Client: The target is the tRNA uridine 5-carboxymethylaminomethyl modification enzyme C-terminal subdomain domain-containing protein, possibly just one domain of it.

Target sequence: MRSEAEIEAKYAGYLAQQERAIKRLRRLEELAIPKDIDYTMFSSLSVEGRELLSRVRPRSFGQATRIPGVSQADLSMFAIYLRR

Starting minibinder: DDADIVFFVKISVALAYKESGEGNPKKKKAYKEIMALATELESVIEHADEMDPEDSKKKQKKLWSKLEKAVKIFIKN

Modelled complex:
Amino acid sequence: MRSEAEIEAKYAGYLAQQERAIKRLRRLEELAIPKDIDYTMFSSLSVEGRELLSRVRPRSFGQATRIPGVSQADLSMFAIYLRR
Amino acid sequence: DDADIVFFVKISVALAYKESGEGNPKKKKAYKEIMALATELESVIEHADEMDPEDSKKKQKKLWSKLEKAVKIFIKN
């Protein structure tokens, strides 16, 4: 049976990993989206995802993640596109 | 930051797979390939300073291309 100290050390490591993950996601949320971006060039997104992004025209990636109807799969591809 | 994007891809695809991928063998196969490619890409990015810069750049480009293709398959199925 693990001691209290071992359990606390394990949870501290888990919390540190979560903090790093949150920090990385916050950096990505601040990623700016160009005002003149042409969503018709993003053929790999779903039709619905492209239409929603074109309609809302979010200014940051974080705003894009909060659009109702834009799937996580679409967001993953959108992030890859913005890398370029 | 390329590493941040790879990390997001892993999380977002995992969430999408859990939400709609169960019982879909094509999505399951694409999901597994995405996770493997993303993990390898994270490692190559993390250790880029330990190898020839041109070799690292070429390897990262190849992995990004494969990852993009796998995510496309996941989305389409």

Consultant: All structures and binding effects here are computed predictions, with no experimental measurements behind them.

Client: What does the first round's change, A16K, do?

Consultant: Predicted binding is reduced. A16, in the binder's first helix, lightly brushes target Q72 and A73. Lysine finds no lasting partner, and neighboring binder L15 loses its contact with Q72, so a long, charged side chain may fit poorly here. The starting design remains the parent sequence, the best so far.

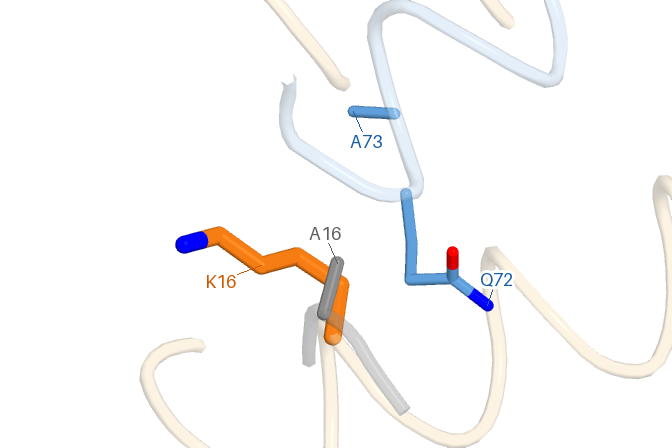
A16K beside target Q72 and A73, with the old side chain gray, the new one orange and target residues blue. In every panel, a dashed line is a polar contact in that particular model; the text counts only contacts that most of the models share.

Client: How about I11L, in the same helix?

Consultant: Predicted binding is essentially unchanged. Leucine reaches target L25, whereas isoleucine has no consistent partner. The added hydrophobic contact brings no clear benefit, so I11 stays.

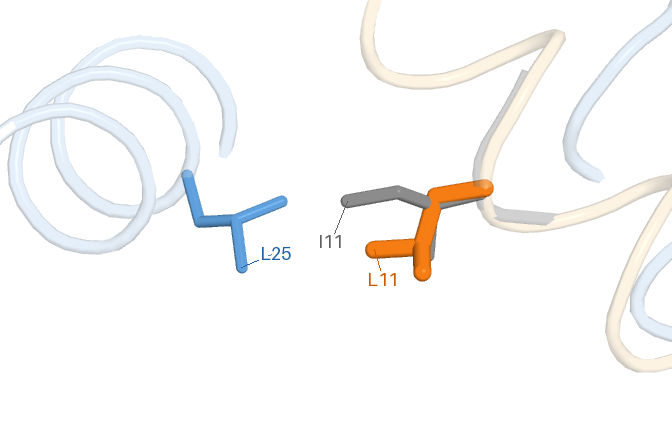
I11L with target L25.

Client: What happens with D2S/D4Q/F8Y?

Consultant: Computed binding drops sharply, and the changes are discarded. In the parent sequence, D2 forms a salt bridge with target R83, D4 pairs with target R24 and R27, and F8 nestles among target L28, F61, L75, S76 and A79. The variant cannot be placed reliably on the target. Removing charges or burying a hydroxyl could each be costly, but this round cannot separate them.

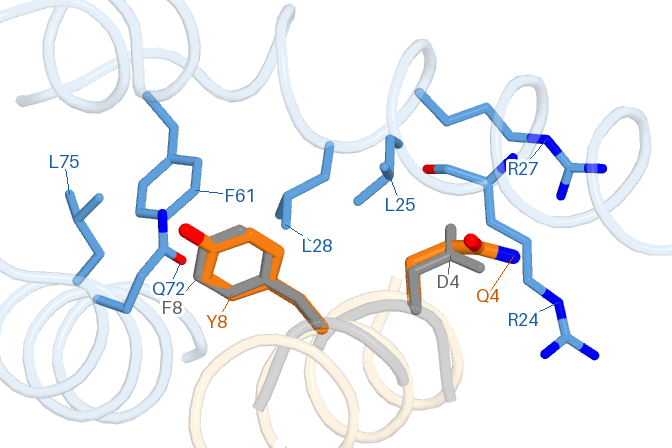
F8Y and D4Q with target R24, R27, L28, F61 and nearby residues.

Client: And F7Y?

Consultant: Predicted affinity is about the same. Either ring lies against target A21, R24 and L25, so this site seems to tolerate a hydroxyl, although binder A3 loses its backbone hydrogen bond to R24. F7 is retained.

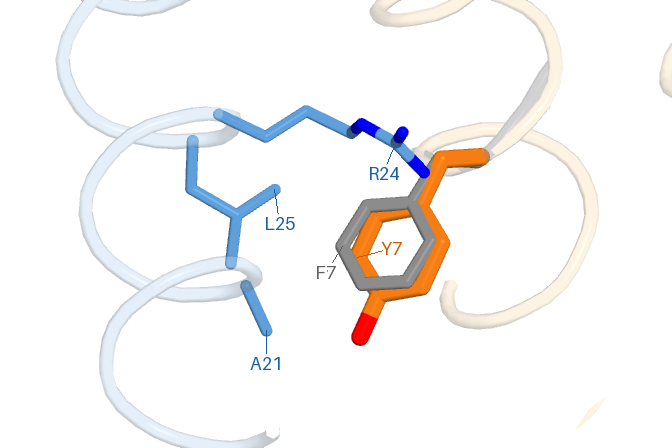
F7Y with target A21, R24 and L25.

Client: What does V9T do?

Consultant: It is predicted to destabilize the complex. Valine rests against target S76 and I80, which threonine only grazes. The two have similar shapes, suggesting that a methyl suits this patch better than a hydroxyl. V9 stays.

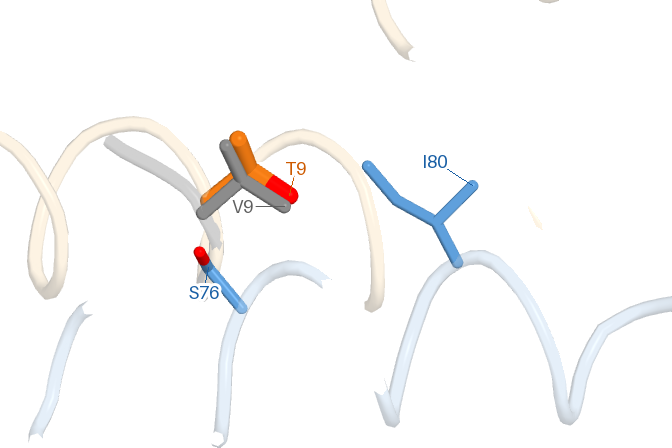
V9T with target S76 and I80.

Client: How does A3V/I11H/F74R fare?

Consultant: Predicted affinity is lower, so none is kept. V3 lacks alanine's backbone hydrogen bond to target R24, H11 stays unengaged, and R74, in the third helix, gives up most of phenylalanine's contact with target A73. Target R24 also trades its salt bridge with binder D4 for ones with binder E42 and E46. No single change can be blamed.

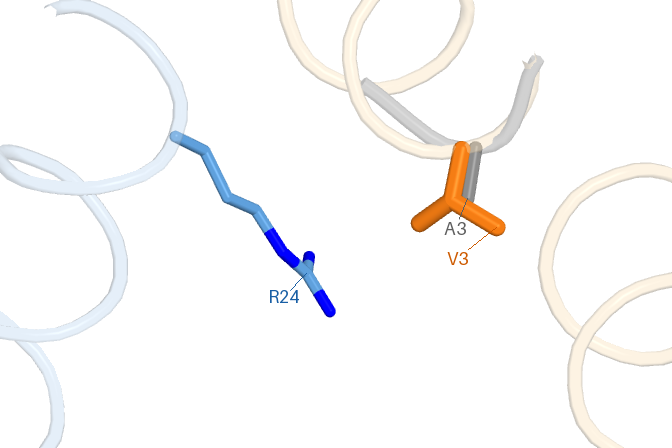
A3V with target R24.

Client: What about W64E, in the third helix?

Consultant: Predicted binding is greatly reduced. Tryptophan covers target I80 and R83, whereas glutamate forms a salt bridge with R83 and loses I80. The charge pair apparently cannot replace a broad ring lying across those side chains. W64 remains.

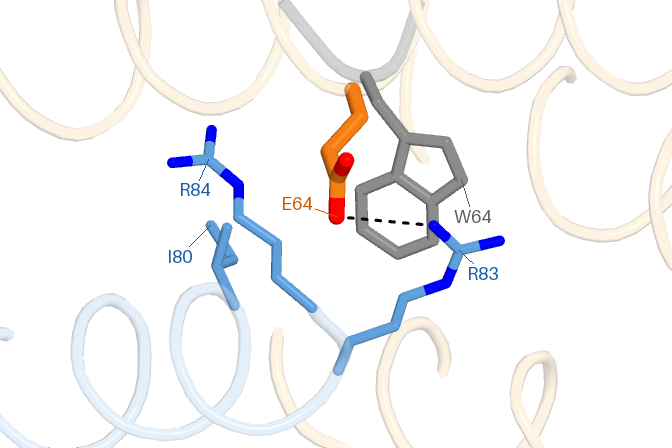
W64E with target I80, R83 and R84.

Client: And D4E/I5L/E68R?

Consultant: Computed binding goes down steeply, and the set is dropped. E4 keeps the salt bridge to target R27 but not R24, while L5 adds target L28 to its neighbors A79 and R83. In the third helix, R68 still meets target I80 but loses M77. Reversing that charge near the target's arginines may hurt, though its effect is not isolated.

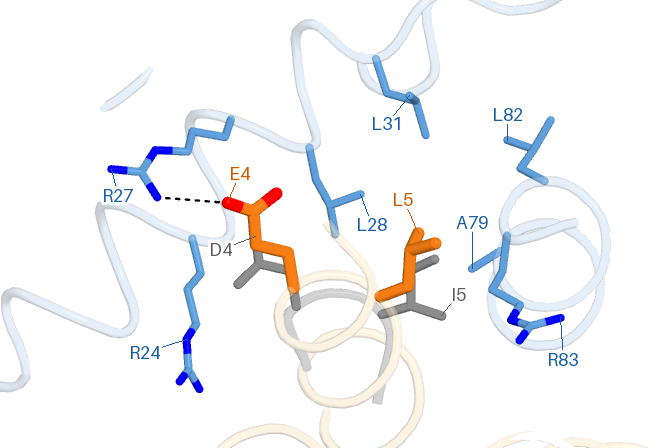
I5L and D4E with target residues including R24, R27, L28, A79 and R83.

Client: What comes of V13A, in the first helix?

Consultant: Predicted binding is improved, and V13A enters the parent sequence. Valine only skims target S76, and alanine has no lasting contact. Elsewhere, binder A16 and E19 settle against target Q72, and binder K76 hydrogen-bonds to the backbone of target S43, while binder V9 and S12 lose some packing. Replacing a beta-branched residue with one that favors helices may let this stretch sit better.

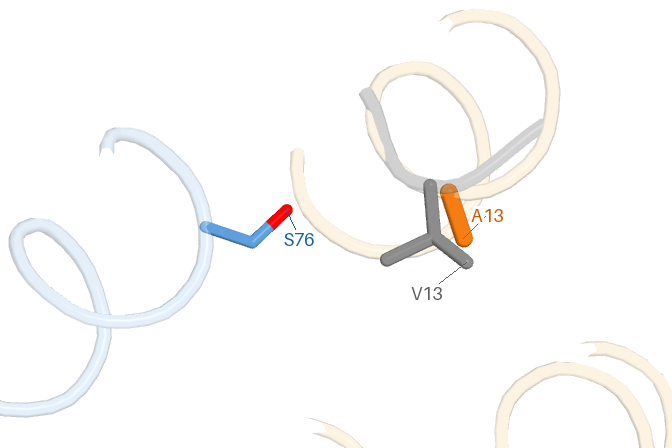
V13A with target S76.

Client: Next door, what does S12A do?

Consultant: Computed binding holds about level. Serine's hydrogen bond to target Q72 gives way to simple packing, and binder V9 regains target S76. These effects may offset each other. S12 stays.

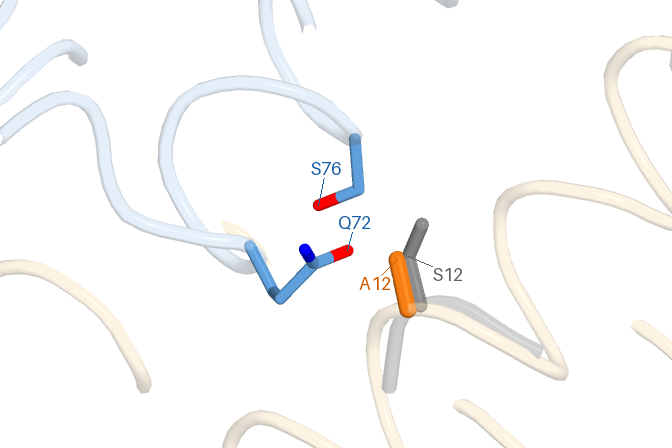
S12A with target Q72 and S76.

Client: What about E68D?

Consultant: Predicted affinity is much lower. In the current parent sequence, E68 lies against target M77 and forms a salt bridge with target R84. Aspartate loses that bridge and only brushes target M77, I80 and Y81. It has the same charge but is a methylene shorter, so reach probably matters. E68 is retained.

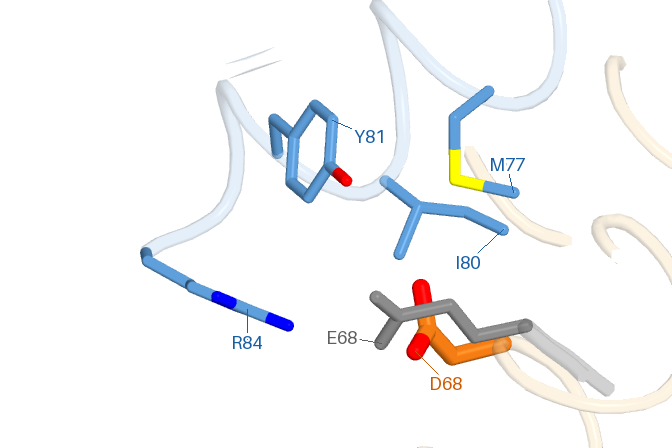
E68D with target M77, I80, Y81 and R84.

Client: How does F8M turn out?

Consultant: It is predicted to destabilize the complex severely. Methionine keeps target L28 and F61 but loses L75, S76 and A79. A slender, flexible chain seems unable to span this hydrophobic pocket as the phenyl ring does, so F8 remains.

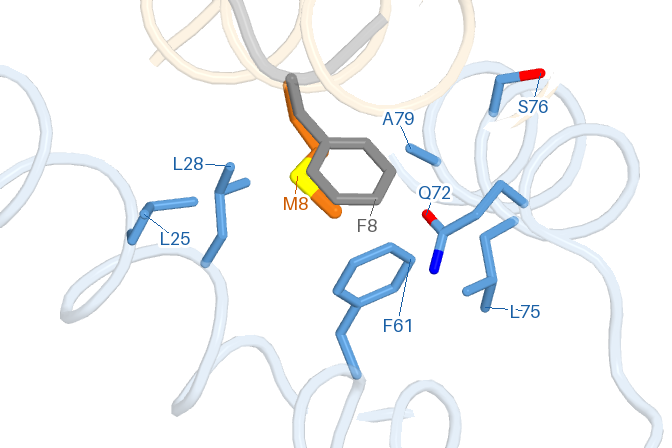
F8M with target residues including L28, F61, L75, S76 and A79.

Client: And A3R?

Consultant: Predicted binding hardly moves. The backbone hydrogen bond from position 3 to target R24 disappears, as does binder D4's salt bridge to R24, and arginine gains no partner. Those links appear dispensable here, but the change is not adopted.

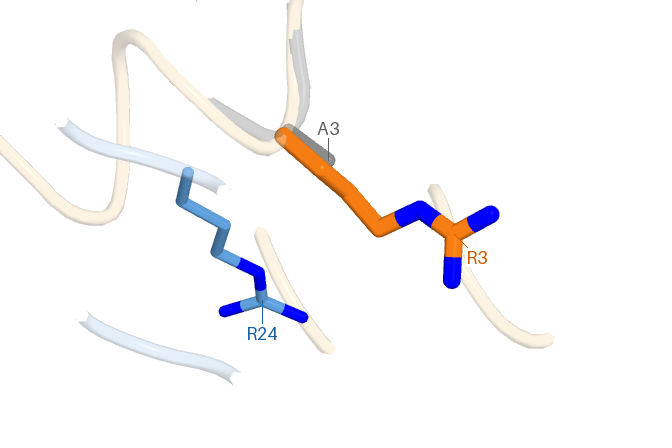
A3R with target R24.

Client: What does the round with F8W/E68P/K72M give?

Consultant: Computed binding goes down, and the parent sequence stands. W8 keeps target L28 and F61 but exchanges L75, S76 and A79 for L25 and T65. P68 touches target M77 and I80 without the R84 salt bridge, while M72 meets target S44 as lysine does. A shifted ring or a proline straining the third helix could each contribute.

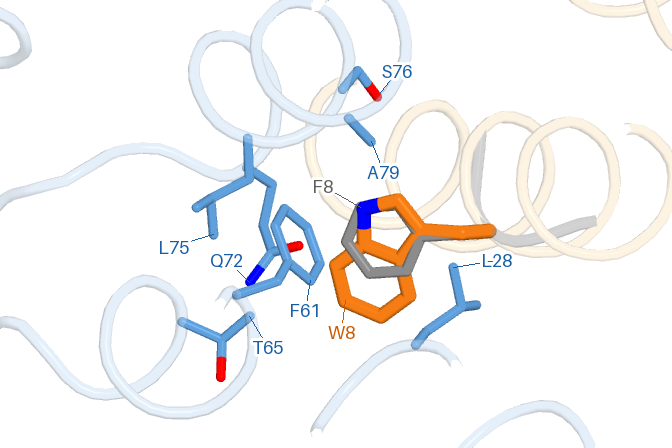
F8W with target residues including L28, F61, T65 and L75.

Client: What about E68N?

Consultant: Predicted binding is strongly reduced. Asparagine makes only glancing contact with target M77 and no salt bridge with R84. As with aspartate, binder A16 and E19 also lose target Q72. This again suggests that glutamate's reach matters, and E68 stays.

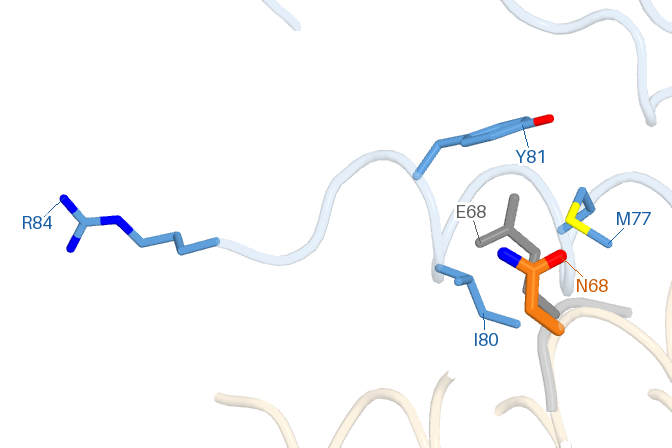
E68N with target M77, I80, Y81 and R84.

Client: One helical turn along, what does K72A do?

Consultant: It is predicted to stabilize the complex and joins the parent sequence. Lysine leans on target S44, whereas alanine just grazes S44 and M77. Binder L67 now reaches target I80, although binder K76 loses its hydrogen bond to target S43. Trimming the long, charged chain may let the third helix seat more comfortably.

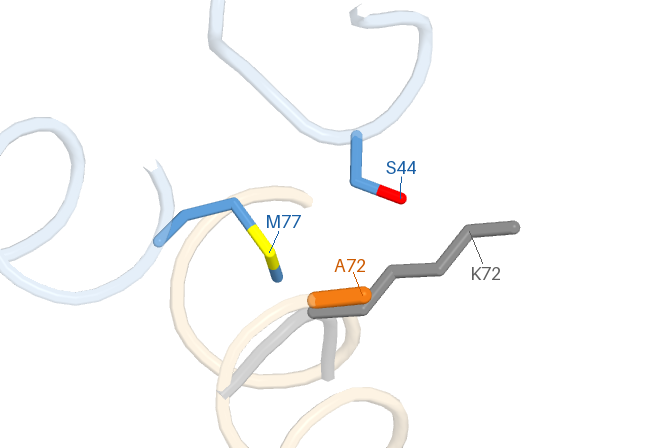
K72A with target S44 and M77.

Client: And A3G/A13M/E46D?

Consultant: Predicted affinity is higher, and all three carry forward. G3 preserves the backbone hydrogen bond to target R24, and position 46, in the second helix, has no regular target partner before or after. M13 fits against target A73 and S76, where alanine only skims S76. Methionine favors helices, like alanine, and reaches farther, making it a plausible contributor, but no variant isolates it.

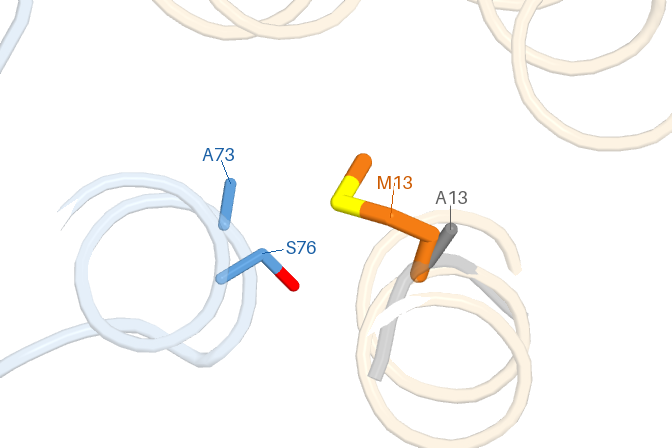
A13M with target A73 and S76.

Client: How does W64R fare?

Consultant: Computed binding falls. Arginine loses tryptophan's contact with target I80 and scarcely meets R83. With either charge doing worse here, the large aromatic surface is probably what counts. W64 is kept.

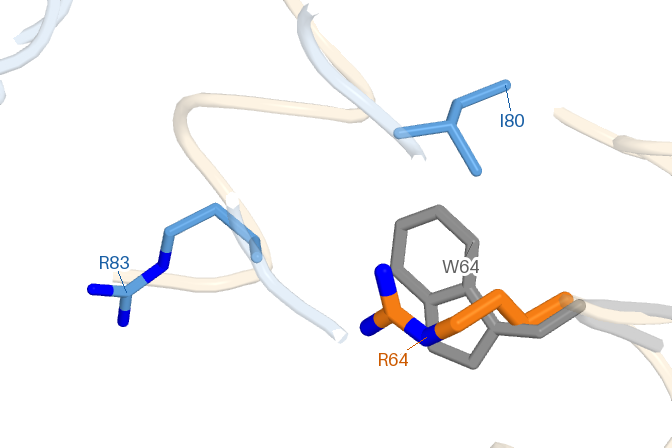
W64R with target I80 and R83.

Client: What about K62D?

Consultant: Predicted binding is effectively unchanged. Neither residue engages the target from this third-helix position, which likely explains why reversing the charge matters so little. K62 stays.

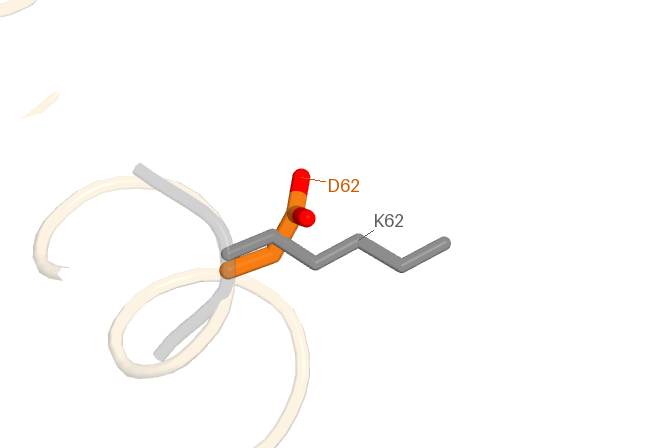
K62D, with no target residue near enough to be drawn.

Client: Which design is best overall?

Consultant: The one carrying A3G/V13M/E46D/K72A. Its predicted binding is far better than the starting design's, and its interface is modelled with confidence.

Final sequence: DDGDIVFFVKISMALAYKESGEGNPKKKKAYKEIMALATELESVIDHADEMDPEDSKKKQKKLWSKLEKAVAIFIKN

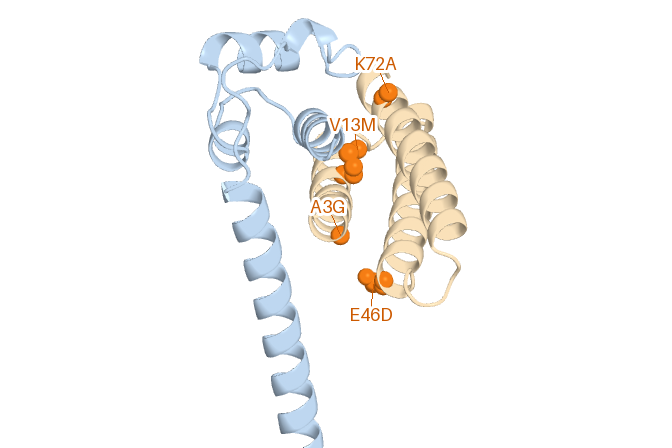
The final complex, with the target pale blue, the binder pale orange and side chains that differ from the start as orange spheres.

Client: So what does this target want from a binder?

Consultant: The predictions favor a largely hydrophobic face built from the first and third helices, edged by acidic residues. The clearest requirements are a phenyl ring at binder position 8 among target L28, F61, L75 and A79, tryptophan at 64 across target I80 and R83, and glutamate at 68, long enough to reach target M77 and R84. Nonpolar valine at 9 suits target S76 and I80. Binder D2 and D4 pair with target arginines, though neither is changed alone.

The models also favor small alanine over lysine at binder position 72, and a helix-friendly residue at 13: alanine, or methionine alongside its companion changes. Positions 3, 7, 11, 12 and 62 tolerate the single changes tried. For predicted binding, the things to avoid are lysine at 16, threonine at 9, a shorter side chain at 68, and giving up the aromatic ring at 8 or 64, even when a new salt bridge is on offer.